# Side-chain substitutions in a nanobody directed at a putative heavy-metal-binding protein

The target was a putative heavy-metal-binding protein from Paenibacillaceae, possibly a single domain of it. Its site combined a helical face, neighbouring strand residues and loops, including an acidic stretch near the N-terminus. All structures and binding effects described here were computed, and however plausible, none was measured.

Target sequence: MALFGKKEKQEEVQQELDMLVTTTENIGRPYEVLGLVTAKTRKTIDFDYETTTNELVQRAMRIEADAIVGFKYEISNTGSITDIIAYGTAVKFK

Starting nanobody sequence: QVQLVESGGALVQPGGSLRLSCAASGFTVSLNLMRWYRQAPGKEREWVAGMTGITGITSYEDSVKGRFTISRDDARNTVYLQMNSLKPEDTAVYYCNVVLAHDYWGQGTQVTVSS

Folding the sequences together gives this model.
């Protein structure tokens, strides 16, 4: 357990994310906020968070984002319909 | 040490096709977000297409969607832009881009679509 704590303090900027998508806002480098990005898909028999995330990434790329910070999923229910909503803050590195 | 070298630009007739290549060195294409931009004379550089590294998610500017395809060859560390149904409006210098510690750009390759 101590190793994980100390490793967190030494975390490098380099990650193996294609476009960095993180639930946190601190990514170890300065950035400019481009704006909110969102995507929504309907839950299907084959539940697929990846489809919603992929659309979010595509939308972020169209505004030339380098990363998405503050990433979250939400479940939206209206009657018997369930949607998966992904959102986050698109950013550009400085 | 990071280098991007574009090639494949040519003069082509409207309706024609070209494939651009971006040979990369000093980093791994398949681990990074790769982009194509273009700049026509007297205009600002505009984003054309992008491809994420590991997941390979692609995205396109509206005016080229359905006509252009970004792809890559990981063994050759090279990104491609297949351009079909070319229009005079596609005439530009095309640039390959990656963002690492800095923005890196190639020198560009000229595409001219003219009868």
């Amino acid at each position: 357990m101590a190793l994980f704590g100390k490793k967190e303090k030494q975390e490098e900027v380099q990650q193996e994310l294609d476009m960095l998508v993180t639930t946190t806002e601190n990514i170890g480098r300065p950035y400019e906020v481009l704006g909110l990005v969102t995507a929504k898909t309907r839950k299907t028999i084959d539940f697929d968070y990846e489809t919603t995330t992929n659309e979010l990434v595509q939308r972020a790329m169209r505004i030339e984002a380098d990363a998405i910070v503050g990433f979250k999923y939400e479940i939206s229910n209206t009657g018997s319909i369930t949607d998966i909503i992904a959102y986050g803050t698109a950013v550009k590195f400085k | 040490q990071v280098q991007l070298v574009e090639s494949g630009g040519a003069l082509v007739q409207p309706g024609g096709s070209l494939r651009l290549s971006c040979a990369a060195s000093g980093f791994t294409v398949s681990l990074n977000l790769m982009r194509w931009y273009r700049q026509a004379p007297g205009k600002e550089r505009e984003w054309v297409a992008g491809m994420t590294g590991i997941t390979g998610i692609t995205s396109y500017e509206d005016s080229v969607k359905g006509r252009f395809t970004i792809s890559r060859d990981d063994a050759r560390n090279t990104v491609y832009l297949q351009m079909n149904s070319l229009k005079p409006e596609d005439t530009a210098v095309y640039y390959c881009n990656v963002v690492l510690a800095h923005d890196y750009w190639g020198q560009g390759t000229q595409v001219t679509v003219s009868s």

Residues were numbered sequentially along each chain, without an antibody numbering scheme. In the starting model, the binder's CDR2 lay against target Asp18 and the helix from Asn54 to Met61. Framework Tyr37 and Trp47 met target Glu64, while Arg35 of CDR1 formed a salt bridge with target Asp66. Each step was compared with the reference, the best design up to that point, which was initially the starting nanobody.

## 1. Ile57Gln

Ile57Gln, in CDR2, caused a large predicted loss of binding. The isoleucine had rested against Asn54, Val57 and Gln58 of the target helix, whereas the variant could not be placed reliably. A flexible, polar glutamine probably covered this patch poorly, and it was discarded.

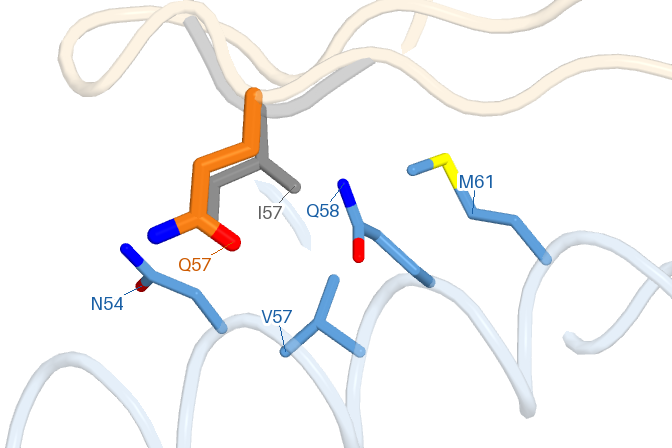
Ile57Gln overlaid on the earlier pose near target Asn54, Val57, Gln58 and Met61, with the old side chain gray, the new one orange and target residues blue. Throughout, dashed lines are the polar contacts of just the one model drawn; some don't hold up in repeat predictions, and the text doesn't count them.

## 2. Ser59Lys

With Ser59Lys, also in CDR2, the nanobody was far less likely to bind, by the model. The serine had hydrogen-bonded to the backbone of target Gln58 and fitted against Gln58 and Met61. No dependable pose emerged for lysine, which may have been too long for so close an approach. Serine was retained.

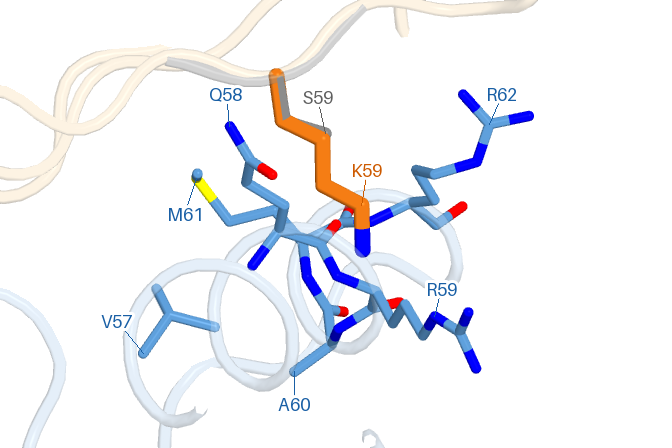
Ser59Lys overlaid on the earlier pose, beside target Gln58, Met61 and Arg62.

## 3. Ile54Lys

Ile54Lys improved predicted binding and became the reference. This CDR2 isoleucine had touched target Glu16 and Asp18, with a backbone hydrogen bond to the latter, yet the lysine made no persistent contact. Direct contacts therefore did not explain the gain, although a positive charge may have suited the acidic surroundings.

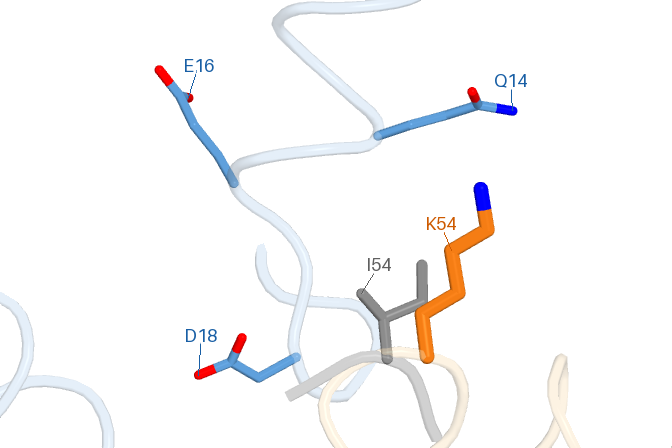
Ile54Lys near target Gln14, Glu16 and Asp18.

## 4. Ile57Thr

Computed binding went down with Ile57Thr, which was set aside. Threonine hydrogen-bonded to target Asn54 and still touched Gln58, but gave up the isoleucine's contact with Val57. In this background, the new bond apparently did not repay the lost nonpolar contact.

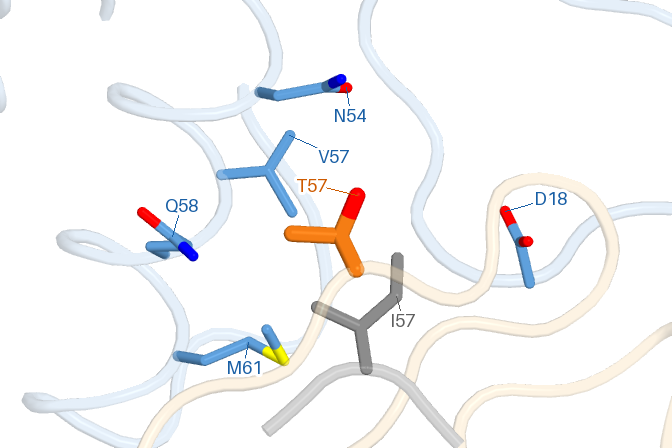
Ile57Thr beside target Asn54, Val57, Gln58 and Met61.

## 5. Ala101Thr

Ala101Thr, in CDR3, left predicted binding essentially unchanged. Alanine and threonine both only grazed target Arg29, so the added hydroxyl seemed to find no partner. The reference stood.

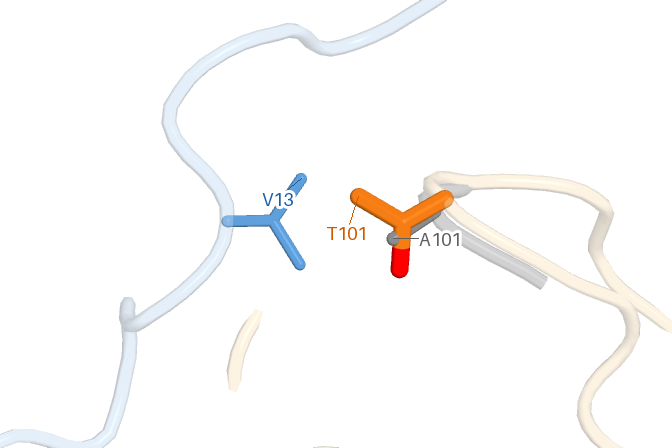
Ala101Thr near target Val13, with the old binder overlaid on the new pose.

## 6. Asp103Lys

Asp103Lys was predicted to stabilize the complex and was carried forward. The CDR3 aspartate had no lasting contact, and the lysine merely brushed target Lys94. Elsewhere, binder Asn32 gained contact with target Glu16 and a hydrogen bond to the Leu17 backbone, and binder Leu100 reached target Gln15. The charge reversal may have helped the acidic loop settle against the nanobody.

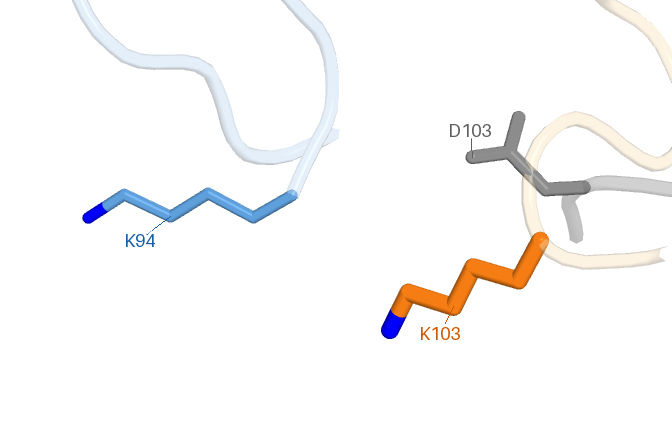
Asp103Lys near target Lys94, with the old binder overlaid on the new pose.

## 7. Ala101Thr

On the reference that now carried Lys103, Ala101Thr reduced predicted binding and was not kept. Unlike the alanine, which had no stable contact, threonine made a backbone hydrogen bond to target Arg29. However, binder Asn32, Leu33 and Leu100 lost their packing against target Glu16, Met19 and Gln15, respectively, which probably outweighed that bond.

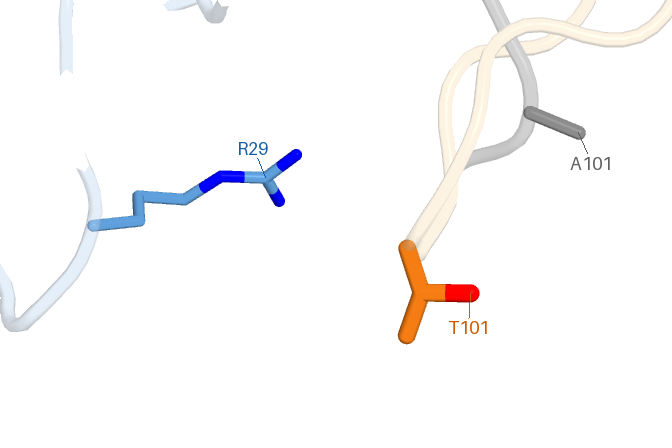
Ala101Thr near target Arg29, with the old binder overlaid on the new pose.

## 8. Ile57Thr + Ala101Thr

Together, Ile57Thr + Ala101Thr sent computed binding sharply down. Thr57 kept only target Gln58 from the isoleucine's broad helix contact, and Thr101 scarcely reached target Arg29. Binder Asn32 and Leu100 again lost packing against the loop. Weakening the helix and loop contacts at once may have compounded the cost, and the pair was dropped.

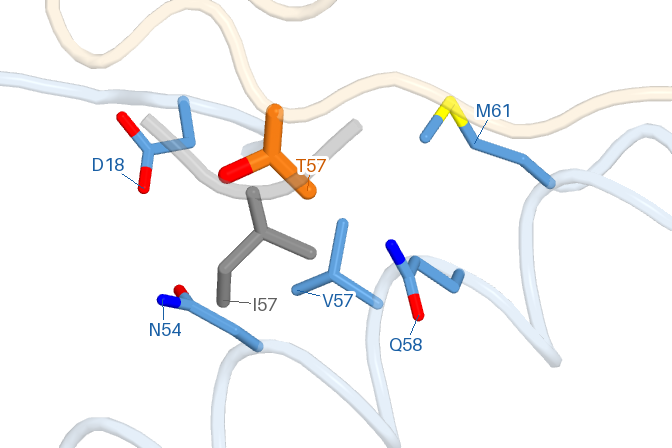
Ile57Thr beside target Asn54, Val57, Gln58 and Met61.

## 9. Leu31Arg + Ala101Thr

Leu31Arg + Ala101Thr gave a predicted gain and became the reference. In CDR1, Arg31 formed a salt bridge with target Glu16, which leucine had simply leaned against. Thr101 now hydrogen-bonded through its backbone to target Gln14 and Arg29, and also bonded to the Gln15 backbone. Binder Thr28 and Asn32 gained hydrogen bonds to Glu16, and Val2 met Gln14, although the Asn32 bond to Leu17 and the Leu100 contact with Gln15 disappeared.

Since Ala101Thr alone had been unfavourable on the same reference, the arginine evidently made the difference, perhaps by holding the loop where threonine could engage it.

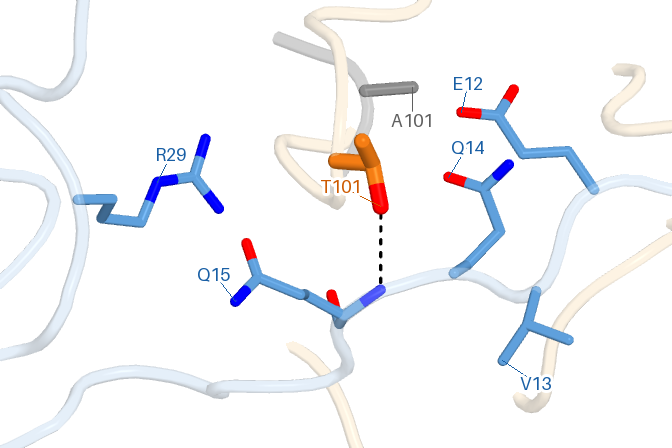
Ala101Thr near target Gln14, Gln15 and Arg29, with the old binder overlaid on the new pose.

## 10. His102Tyr

With His102Tyr, the nanobody was about as likely to bind as before, by the model. The CDR3 histidine had hydrogen-bonded to target Glu12, whereas tyrosine only skimmed Glu12 and Gln14. Binder Thr28 and Val99 also lost contact with target Glu16 and Asp66, respectively. These interactions thus appeared dispensable, though histidine stayed.

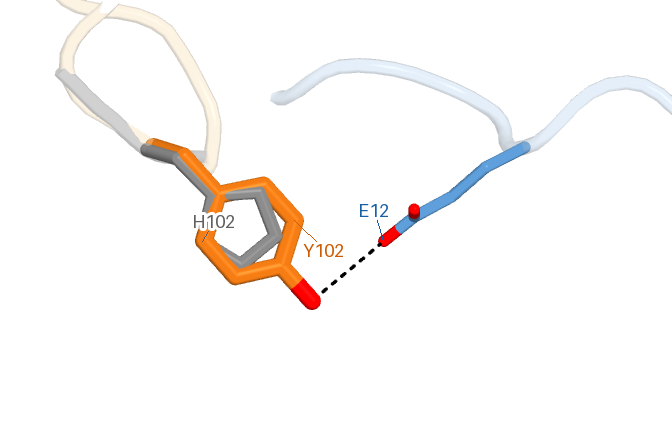
His102Tyr beside target Glu12.

## 11. Thr52Trp + Thr55Asn + Ile57Thr

Predicted binding was improved by Thr52Trp + Thr55Asn + Ile57Thr, and all three CDR2 substitutions entered the reference. Thr52 had touched target Met61; the larger tryptophan lay against target Met19 and Val57 and hydrogen-bonded to Asp18 and the Met19 backbone. Asn55 bonded to target Glu50 and Asn54, where its predecessor had no stable contact. Thr57 bonded to Asn54 and still touched Gln58.

No substitution could be credited individually. Possibly the tryptophan took over the covering of target Val57, making the loss of isoleucine affordable.

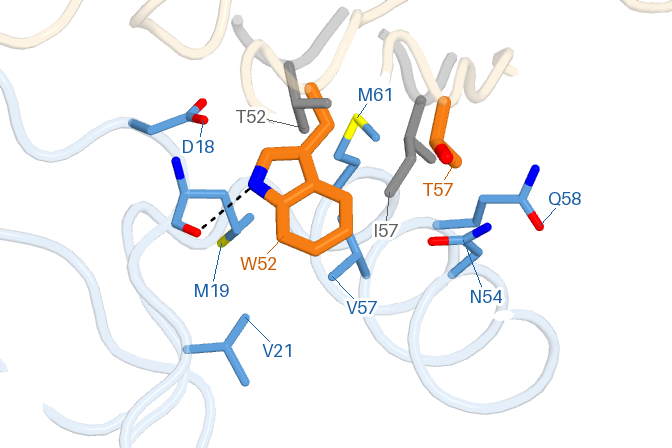
Thr52Trp and Ile57Thr among target Asp18, Met19, Asn54, Val57 and Gln58.

## 12. Gly53His + Asn55His

Gly53His + Asn55His was predicted to destabilize the complex greatly and was rejected. His53 replaced the glycine's backbone bond to target Asp18 with side-chain contact and hydrogen bonding. His55 touched target Glu50 and Asn54 without the asparagine's hydrogen bonds. Binder Val2, Thr28 and Asn32 lost interactions with target Gln14 and Glu16, and binder Lys65 approached the like-charged target Arg62. The rings may have shifted the binder, but their effects could not be separated.

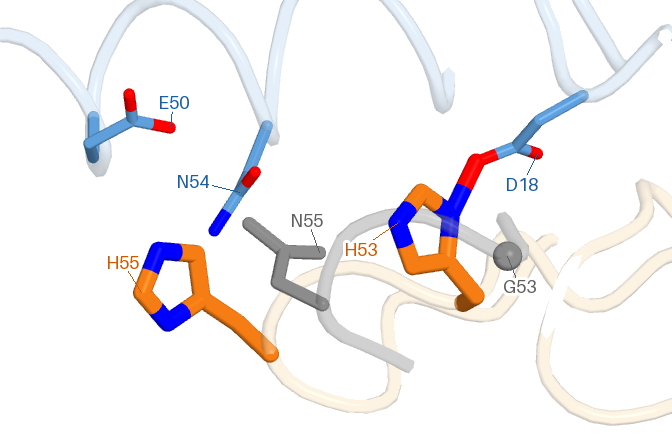
Gly53His and Asn55His beside target Asp18, Glu50 and Asn54.

## 13. Phe27Asp + Arg31Lys + Gly50Ala

Phe27Asp + Arg31Lys + Gly50Ala produced a large predicted loss, and none was adopted. Arg31 had been paired with target Glu16, while Phe27 in CDR1 and Gly50 in CDR2 had only marginal contact with Glu16 and Met61, respectively. The variant had no reliable pose. Aspartate might have repelled the acidic loop, or alanine crowded Met61, but the cause remained unresolved.

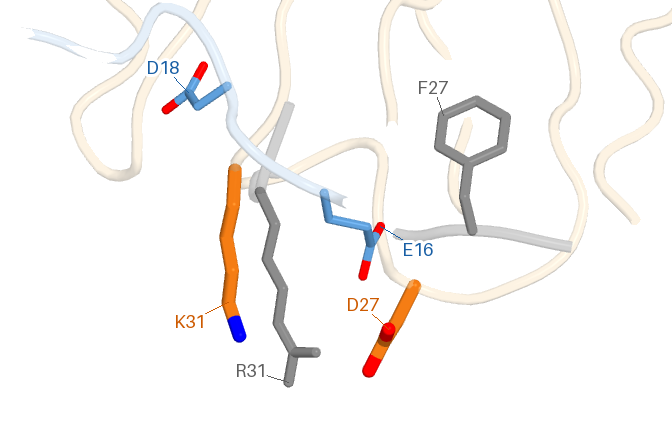
Arg31Lys and Phe27Asp overlaid on the earlier pose, near target Glu16 and Asp18.

## 14. Gly26Asn + Arg31Lys

Computed binding held about level with Gly26Asn + Arg31Lys, so the reference remained. In CDR1, Asn26 grazed target Glu11 where glycine had grazed Gln14. Lys31 lost the salt bridge to target Glu16 and only brushed Asp18. Unless the asparagine compensated, a nearby positive charge seemed sufficient, suggesting that lysine alone had not caused the loss in step 13.

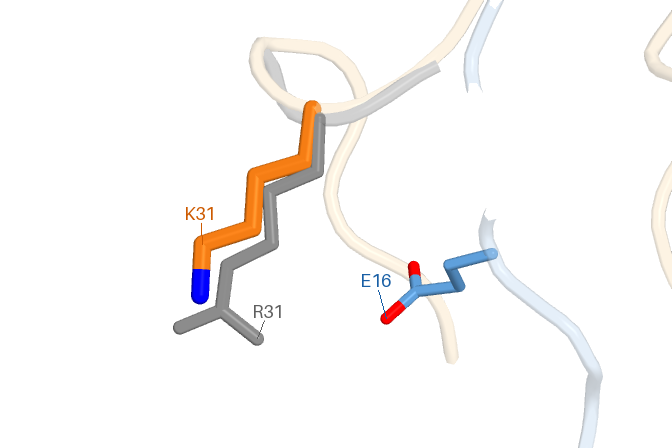
Arg31Lys beside target Glu16.

## 15. Asn32Trp + Arg35Ser + His102Glu

Asn32Trp + Arg35Ser + His102Glu made the nanobody much less likely to bind, by the model, and was abandoned. Asn32 had hydrogen-bonded to target Glu16, Arg35 had engaged target Asp66 and the Ala65 backbone, and His102 had bonded to target Glu12. The variant's placement was uncertain. Added bulk, a missing salt bridge and a new negative charge near Glu12 could each have contributed.

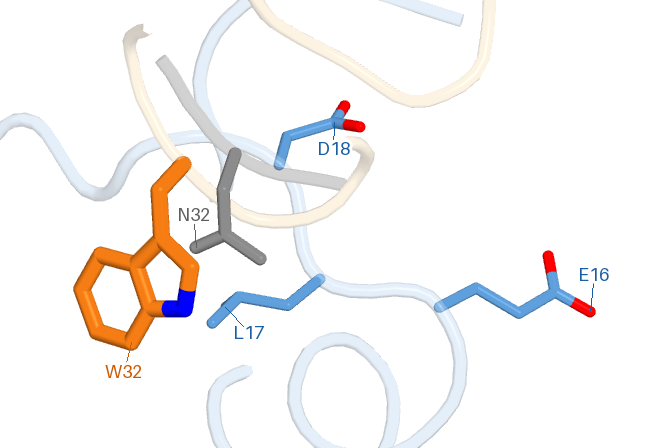
Asn32Trp beside target Glu16, Leu17 and Asp18.

## 16. Gly53Phe

Gly53Phe severely reduced predicted binding, so glycine was kept. Phenylalanine preserved the backbone bond to target Asp18 and added side-chain contact, while binder Val99 and Lys103 gained interactions with target Phe93 and Asp66, respectively. As in step 12, however, binder Val2, Thr28 and Asn32 lost interactions with the loop, and Lys65 neared target Arg62. The shared pattern suggested that a ring at position 53 disturbed the neighbouring interface.

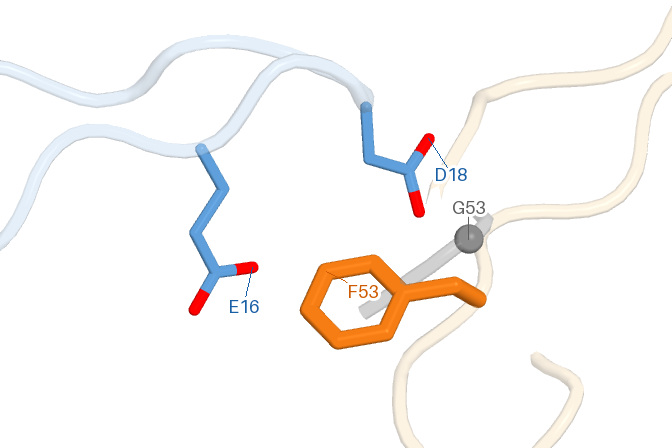
Gly53Phe beside target Glu16 and Asp18.

## 17. Arg31His

Arg31His lowered computed binding steeply and was not retained. The salt bridge to target Glu16 gave way to glancing contacts with Glu16, Leu17 and Asp18, and a new bridge from binder Lys103 to target Asp66 did not compensate. Shorter and mostly uncharged, histidine probably could not supply what arginine, and apparently lysine, offered this loop.

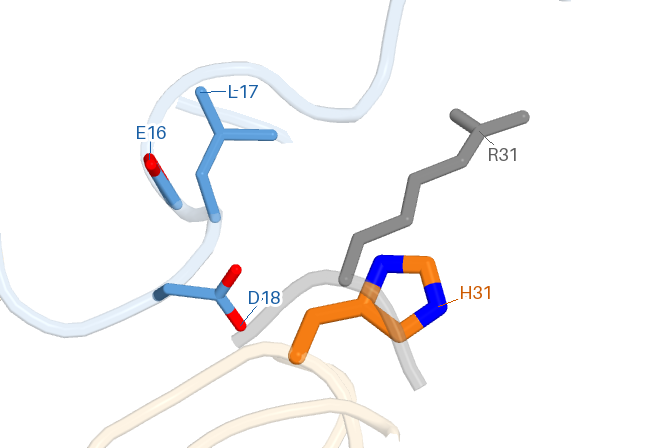
Arg31His beside target Glu16, Leu17 and Asp18.

## 18. Thr58Ser

Thr58Ser, in CDR2, had no appreciable effect on predicted binding. Both residues hydrogen-bonded to target Gln58 through their backbone, so the threonine's methyl group seemed unimportant. The reference was unchanged.

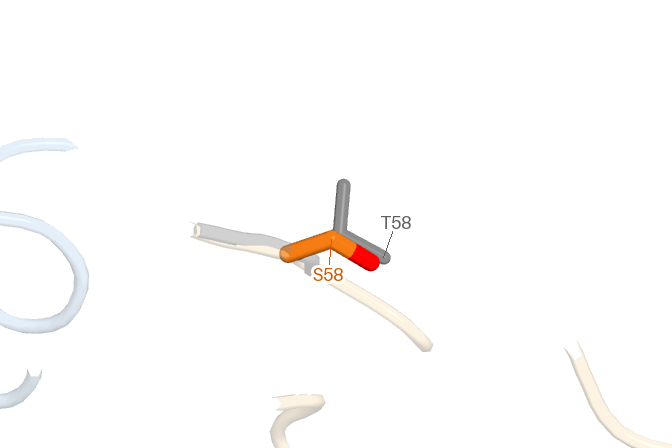
Thr58Ser, with no target residue close enough to be drawn.

## The final design and the preferences of the site

The best design was that of step 11, carrying Leu31Arg + Thr52Trp + Ile54Lys + Thr55Asn + Ile57Thr + Ala101Thr + Asp103Lys. Its interface was modelled with confidence, and it was predicted to be far more likely to bind than the starting nanobody.

Final nanobody sequence: QVQLVESGGALVQPGGSLRLSCAASGFTVSRNLMRWYRQAPGKEREWVAGMWGKNGTTSYEDSVKGRFTISRDDARNTVYLQMNSLKPEDTAVYYCNVVLTHKYWGQGTQVTVSS

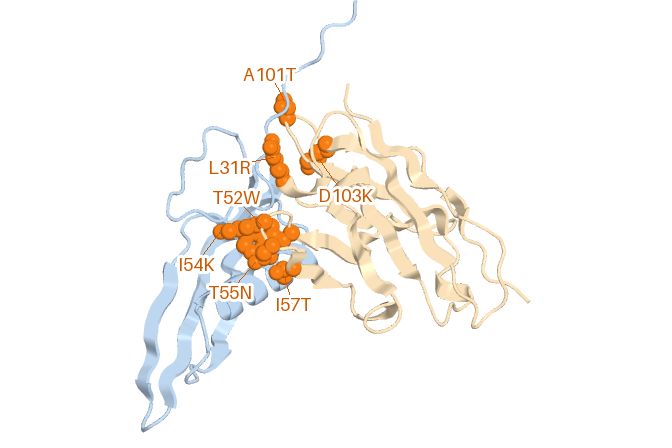
The final complex, with the target pale blue, the binder pale orange and side chains that differ from the start as orange spheres.

Around the target's acidic loop, the predictions favoured positive charge: arginine at binder position 31, with lysine apparently tolerated, and lysines at 54 and 103, whose benefit seemed indirect. Binder Asn32 and Thr101 supplied hydrogen bonds to the loop, although Thr101 was part of a gain only alongside Arg31.

Against the helix, the predictions favoured nonpolar cover of target Val57, from binder Ile57 or from Trp52 accompanied by the small, polar Asn55 and Thr57. Glycine at binder position 53 and serine at 59 suited the close approaches to target Asp18 and Gln58. Binder Arg35, Tyr37 and Trp47 held the region from target Met61 to Asp66 in both the starting and final models, but were never tested singly. Binder positions 58 and 102 tolerated serine and tyrosine, respectively.

The predictions disfavoured rings at binder position 53, lysine at 59, histidine at 31, and a polar residue at 57 without supporting changes. New acidic residues near the loop were also suspect, though tested only in combination. Above all, an added local contact was not favoured when it came at the expense of the wider hold on the target's loop.